# Mutations in a minibinder against a bacterial RiboL-PSP-HEPN domain-containing protein

The target was a bacterial RiboL-PSP-HEPN domain-containing protein.

Target sequence: MPSKASLTFDHAIQDAVDLVNHFDRLNTLPPPPENEVLKRASLVMALAALETYFEDRLVEAVDVLIGKGESDLARFMQNSLTNDLKSFHTPSTDRVRPMFQKYLGLDITEGWHWNQTEVAAARSELNALAKKRGDIAHRSGRPAGGSPAKHAVSRDDLRRHIHFIRQLVAATDAVLDRQL

Starting binder sequence: MTVKEKLDIAHDNFVPAFFKFLRADRLFKKNKAAHGGEINQELLNDALEKERVFLIRFAQYDENVAAYEASQ

Predicted starting complex, target first:
Amino acid sequence: MPSKASLTFDHAIQDAVDLVNHFDRLNTLPPPPENEVLKRASLVMALAALETYFEDRLVEAVDVLIGKGESDLARFMQNSLTNDLKSFHTPSTDRVRPMFQKYLGLDITEGWHWNQTEVAAARSELNALAKKRGDIAHRSGRPAGGSPAKHAVSRDDLRRHIHFIRQLVAATDAVLDRQL
Amino acid sequence: MTVKEKLDIAHDNFVPAFFKFLRADRLFKKNKAAHGGEINQELLNDALEKERVFLIRFAQYDENVAAYEASQ
Repeated sequence: MPSKASLTFDHAIQDAVDLVNHFDRLNTLPPPPENEVLKRASLVMALAALETYFEDRLVEAVDVLIGKGESDLARFMQNSLTNDLKSFHTPSTDRVRPMFQKYLGLDITEGWHWNQTEVAAARSELNALAKKRGDIAHRSGRPAGGSPAKHAVSRDDLRRHIHFIRQLVAATDAVLDRQL
Repeated sequence: MTVKEKLDIAHDNFVPAFFKFLRADRLFKKNKAAHGGEINQELLNDALEKERVFLIRFAQYDENVAAYEASQ
């Protein structure tokens, strides 16, 4: 049965898909520079959906393990998680892996494999995507004088990134469904 | 290292030990229920070892809380 967090993610990731589709409908050859924002927004929204998924899914998993625990210790652990999530802003492997290790005592990234994608490659790709979002967020990609944007997002890469994020969520959800 | 940094490390050691124990305990209990109450000794021993580690980390966390409070 899919988790509540994964169902919410499926709705949220559609915003990123819709933005890519809007970009495709609005393009001429060459694409107008003002439409590049749609691709940047799509990537930002895809990673926001992923970030929310990790947060929601970790809370759900902790709730399953604690149960209806009303003890001081159960409340301490819930407060600890709430506080740590306040500073959880980047869904990179380097941020996600320690968080799930801390609150579940397991390395969820060991389940990050599918088809031709190996765990090490998935770990690396997520870190690269988080860096790519950071580069976009801190710098404008709008070209000057017809030159290519410094941080332009390829449309084909963007669809591949969205697919990767979907696969990552499915793999994470499967690990947690099996391990809880 | 500052007393705050030591407390943060103790917190980061304590929390995963607690959840490792909860998961091992949950697995032991689920297996027992699925097998008519029969005890799987390996799962029980694993849960007990994780409980032992958890209690050690809890005591260490408490010591670091006291040190931090004394430094304030």

All structures and binding effects described here were computed predictions, and experiments might show something different.

## F14L and V15M

Together, F14L and V15M in the binder's first helix were computed to be strongly unfavorable relative to the starting sequence. F14 had rested against target L73, F76 and M77, and V15 against target M77, K102 and Y103. The variant could not be placed on the target with confidence. Either losing the flat aromatic ring or lengthening its neighbor may have spoiled the fit, and the starting design remained the parent sequence.

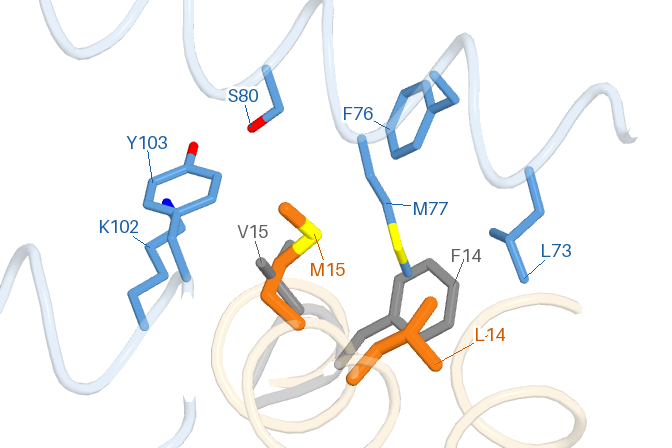
F14L and V15M near target L73, F76, M77 and Y103, with old side chains in gray, new ones in orange and target residues in blue. Each close-up shows one of several predicted models, with close polar atoms joined by dashes; some don't hold up in repeat predictions, and the text doesn't count them.

## K30I and Y61V

The variant carrying K30I in the first helix and Y61V in the second was computed to be highly unfavorable. In the parent sequence, K30 hydrogen-bonded to the backbone of target L180, and Y61 lay against target F76. No reliable binding arrangement emerged after mutation. An isoleucine side chain cannot donate a hydrogen bond and valine lacks tyrosine's reach, so either change could have been responsible.

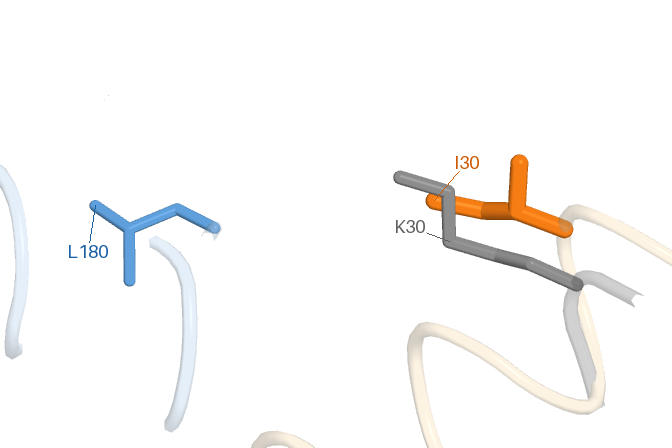
Binder mutation K30I beside target L180.

## V15I

V15I, in the first helix, was computed to be favorable. Isoleucine kept valine's contacts with target M77, K102 and Y103 and also reached target F76, suggesting that its extra carbon filled this largely hydrophobic patch better. Elsewhere, binder R23 gained contact with target L180, although binder H11 and R23 both gave up hydrogen bonding. V15I became part of the parent sequence.

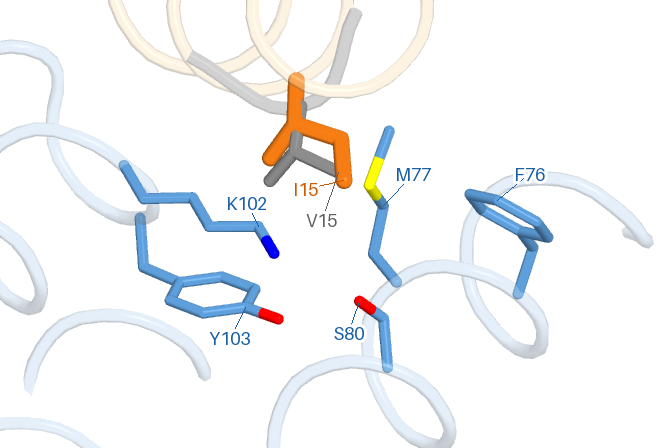
V15I among target F76, M77, S80, K102 and Y103.

## K20Q and L22V

Pairing K20Q with L22V in the first helix was computed to be unfavorable. Q20 still touched target G105 and V22 still touched target L65, while binder R23 lost contact with target L180 and binder H11 gained hydrogen bonds. The mutations removed a positive charge and introduced a residue less suited to helices, but the contacts offered no clear explanation.

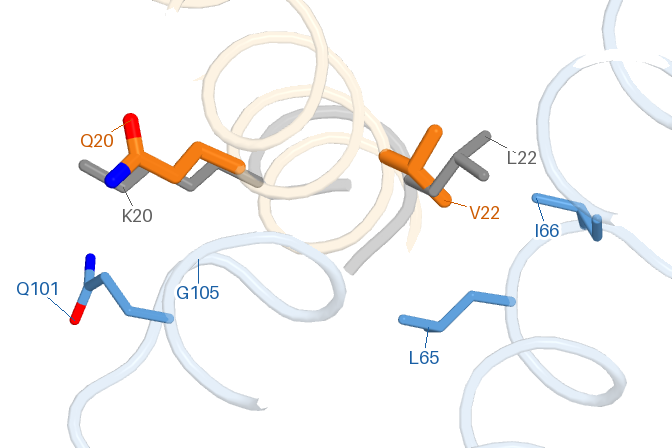
K20Q and L22V with target L65, I66, Q101 and G105.

## F19Y and L22V

F19Y combined with L22V was computed to be very unfavorable. F19, midway along the first helix, had nestled among target V62, L65, I66, M77, Y103 and L104, with binder L22 also against target L65. The variant's position on the target was uncertain. Burying a tyrosine hydroxyl in such an oily pocket may have been costly, though its effect could not be separated from that of L22V.

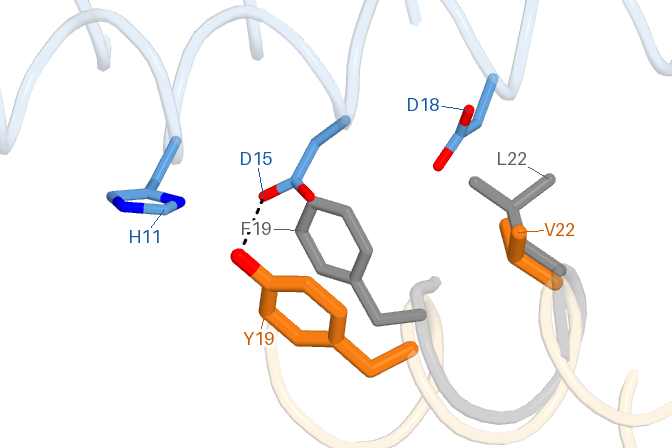
F19Y and L22V with target H11, D15 and D18, the parent binder superimposed on the variant's pose.

## F18L and F19V

The adjacent first-helix mutations F18L and F19V were computed to be strongly unfavorable. L18 retained the contacts of F18 with target L73 and M77. V19 still met target L65, Y103 and L104 but no longer reached V62, I66 or M77, and binder F14 also lost target M77. Replacing both rings with smaller side chains probably loosened the hydrophobic center of the interface.

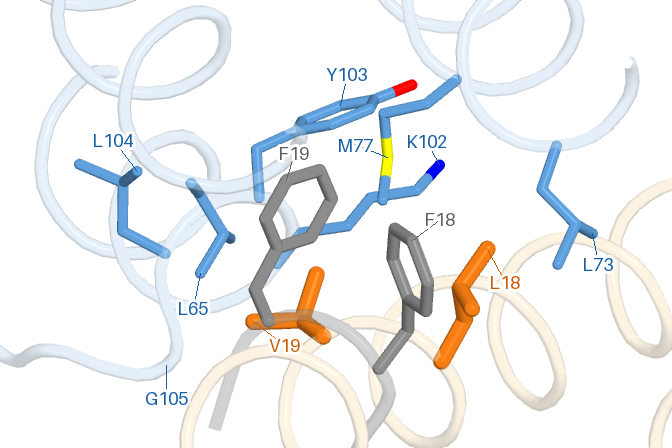
F18L and F19V near target L65, L73, M77, Y103 and L104.

## P16S and R26H

The variant with P16S and R26H, both in the first helix, was computed to be favorable. P16 had leaned on target K102, whereas S16 only grazed target Q101 and K102. H26 preserved arginine's hydrogen bond to the backbone of target L180 and packed against target L65 and L180 instead of V64.

Proline lacks the backbone NH used in helical hydrogen bonding, so its removal may have steadied the helix. The compact histidine ring may also have suited the surface around the target's C-terminus. Both mutations were carried forward, their separate contributions unknown.

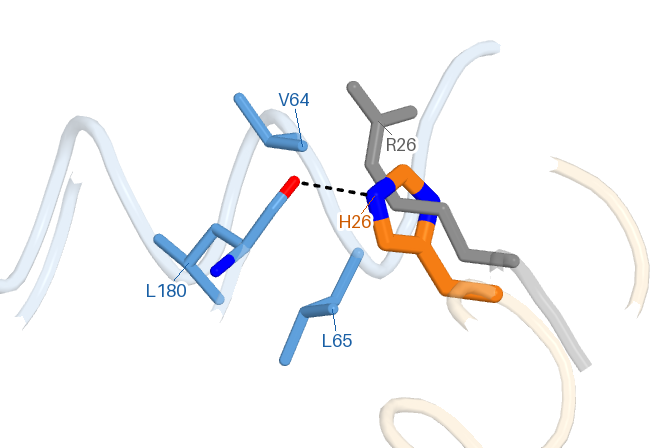
R26H beside target V64, L65 and L180.

## K30W

On its own, K30W was computed to be highly unfavorable. Lysine's hydrogen bond to the backbone of target L180 disappeared, tryptophan found no lasting contact, and binder H26 stopped packing against that same leucine. Because L180 ends the target chain, a flexible, positively charged side chain plausibly suited it better than a bulky ring.

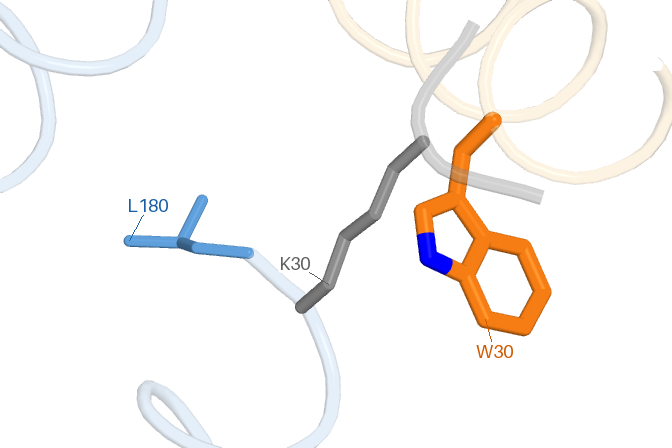
Binder mutation K30W with target L180.

## R23G

R23G, in the first helix, was computed to be very unfavorable. Arginine had stretched along target L65, L106 and L180 and hydrogen-bonded to the backbone of target L104. With glycine, no dependable complex was predicted. Removing the side chain presumably sacrificed both packing and polar anchoring, and glycine's flexibility may also have weakened the helix.

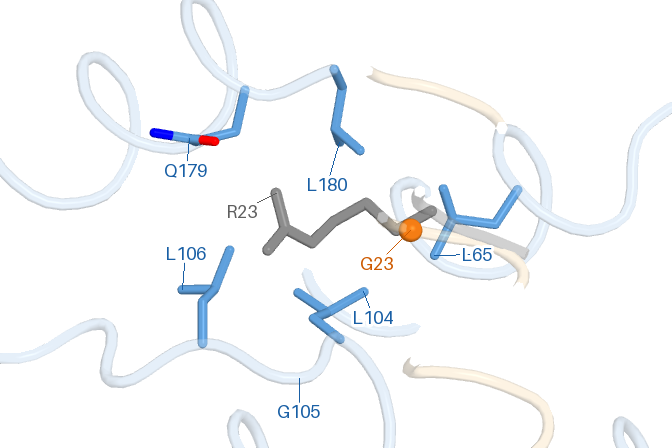
R23G near target L65, L104, L106, Q179 and L180.

## F18A

The single mutation F18A was computed to be strongly unfavorable. Phenylalanine had spanned target L73 and M77, but alanine reached only M77. Binder F14 also lost target M77. New contacts from binder I15 and L22 apparently could not compensate for the hydrophobic surface removed with the ring.

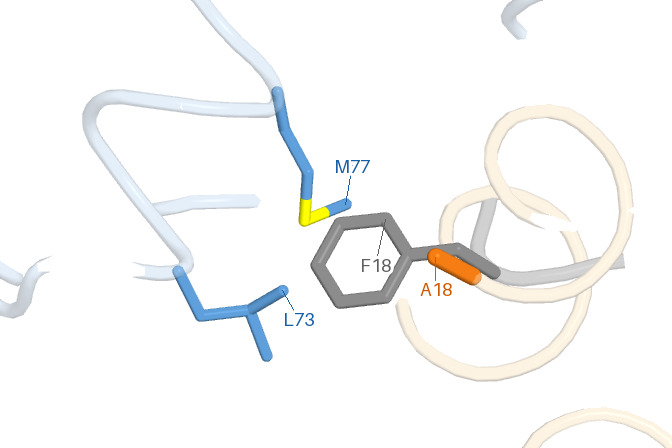
F18A facing target L73 and M77.

## S16K and L22A

Introducing S16K and L22A into the first helix was computed to be favorable. K16 packed against target K102, which serine had only brushed. A22 made just a glancing contact with target L65, whereas leucine had engaged target L65 and I66, and binder K20 lost target G105.

These contacts did not fully explain the gain. Lysine and alanine both suit helices, and lysine's long hydrocarbon stem can supply packing even near another lysine, but neither mutation was tested alone. Both entered the parent sequence.

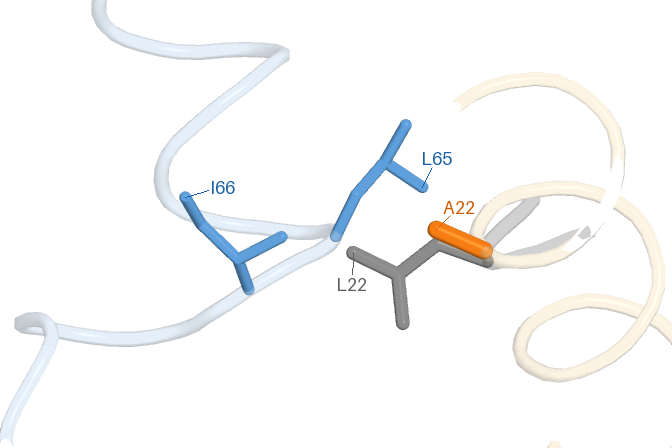
L22A beside target L65 and I66.

## R23Y

R23Y was computed to be unfavorable. Like arginine in the parent sequence, tyrosine lay against target L65, L106 and L180 and hydrogen-bonded to target Q179, including its backbone. It added packing against Q179, while binder F14 lost target L73. With the local contacts so similar, the penalty may have reflected that distant loss or the removal of positive charge near the target's C-terminus.

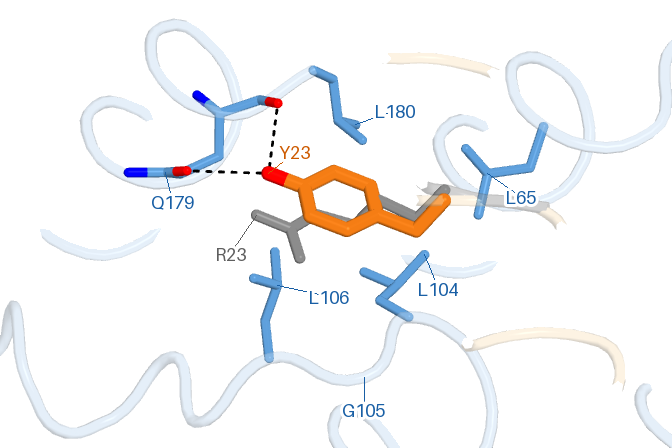
R23Y among target L65, L106, Q179 and L180.

## F19Y and R23Y

Combining F19Y with R23Y was computed to be highly unfavorable. F19 had contacted target V62, I66, M77 and Y103, and R23 had engaged the end of the target chain, but the variant had no trustworthy placement. Since R23Y alone carried a smaller penalty, the hydroxyl at position 19 probably added to the cost.

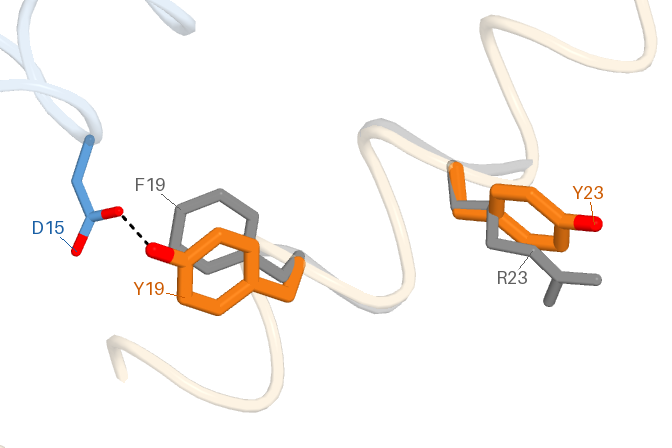
F19Y and R23Y with target D15, the parent binder overlaid on the variant's pose.

## F18I and F19A

The F18I and F19A variant was computed to be unfavorable. I18 kept target L73 and M77 and exchanged target I66 for F76. A19 touched only target Y103 and L104, giving up V62, I66 and M77, and binder F14 lost target L73 and M77. New packing by binder I15, A22 and second-helix F54 may have partly offset the missing rings.

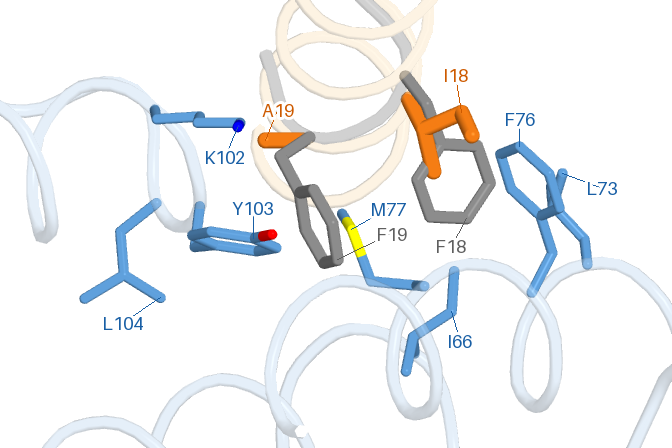
F18I and F19A near target I66, L73, F76, M77, Y103 and L104.

## K16R and F19Y

K16R together with F19Y was computed to be unfavorable. R16 maintained contact with target K102. Y19 retained phenylalanine's packing against target V62, I66, M77 and Y103 and added a hydrogen bond to the backbone of target M77. That bond may not have repaid the cost of stripping water from the hydroxyl, although K16R could also have contributed.

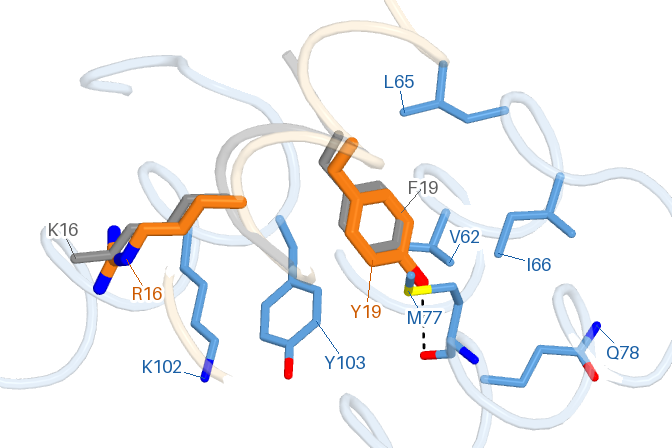
K16R and F19Y with target V62, I66, M77, K102 and Y103.

## F18A in the K16 and A22 background

In the updated parent sequence, F18A was computed to be very unfavorable. Here F18 had reached target I66 as well as L73 and M77, and alanine again kept only M77. Binder F14 and I15 both lost target M77. A large penalty in both backgrounds suggested that the ring supported its neighbors' packing as well as providing its own.

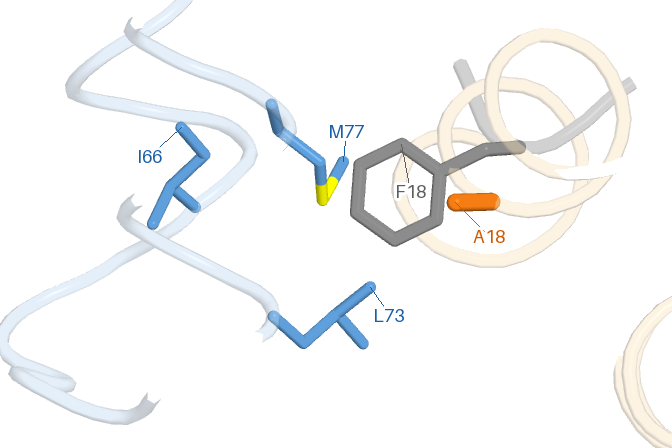
F18A facing target I66, L73 and M77.

## R23Y and L27V

The first-helix pair R23Y and L27V was computed to be unfavorable. Y23 again preserved arginine's partners, target L65, L106, Q179 and L180, and binder F14 again lost target L73. L27 had rested on target L180, but the shorter valine made no persistent contact. The outcome resembled that of R23Y alone, leaving any separate cost of L27V unclear.

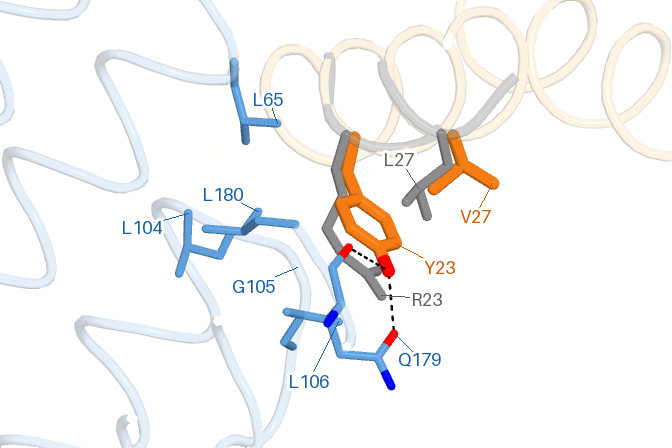
R23Y and L27V near target L65, L106, Q179 and L180.

## H26F and K30V

H26F with K30V was computed to be strongly unfavorable. Both original residues had hydrogen-bonded to the backbone of target L180, and H26 had also lain against target V64 and L65. The binder shifted, bringing F26 against the target's H11, with a backbone hydrogen bond, and leaving V30 without a stable partner. Neither new side chain can form hydrogen bonds, which may have released this end of the helix.

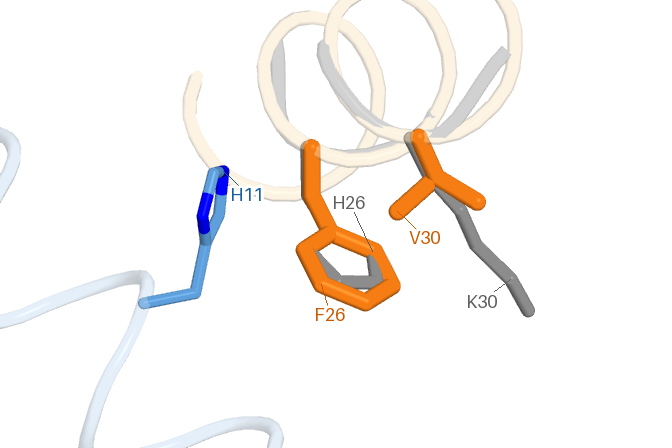
H26F and K30V with target H11, the parent binder superimposed on the variant's pose.

## The final design

The best design was the S16K and L22A variant, which differed from the start by V15I, P16K, L22A and R26H. Its binding was computed to be far more favorable than that of the starting sequence, and its interface was predicted with confidence.

Final binder sequence: MTVKEKLDIAHDNFIKAFFKFARADHLFKKNKAAHGGEINQELLNDALEKERVFLIRFAQYDENVAAYEASQ

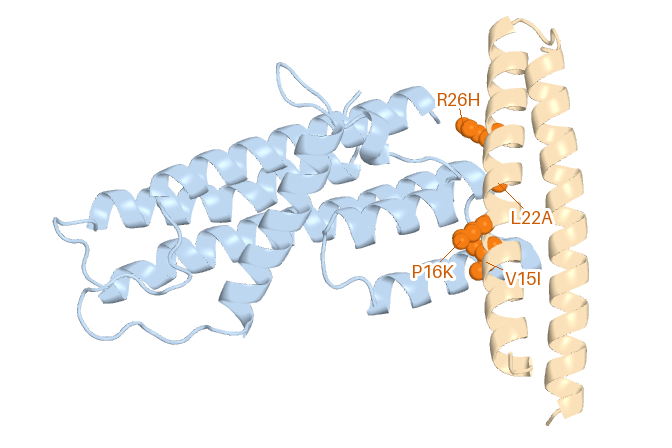
The final complex, with the target in pale blue, the binder in pale orange and side chains that differ from the start as orange spheres.

## What this target wanted from a binder

The predictions favored a helix presenting F14, I15, F18 and F19 to the hydrophobic surface formed by target V62, I66, L73, F76, M77 and Y103. Isoleucine was preferred to valine at position 15, and phenylalanine to alanine at 18. Phenylalanine also fared best at 14 and 19, though those positions were changed only in paired mutations. Around this core, binder H11 and Y61 contacted target F76, while target K102 formed a salt bridge with binder D12 and packed against binder K16.

Near target Q179 and L180, the predictions favored side chains able both to pack and to donate hydrogen bonds, namely binder R23, H26 and K30, with L27 alongside. Helix-compatible lysine at 16 and alanine at 22 were favored as a pair. The changes to avoid were shrinking the core rings, placing tyrosine at 19, replacing R23 with glycine or tyrosine, and putting a hydrophobic residue at 30.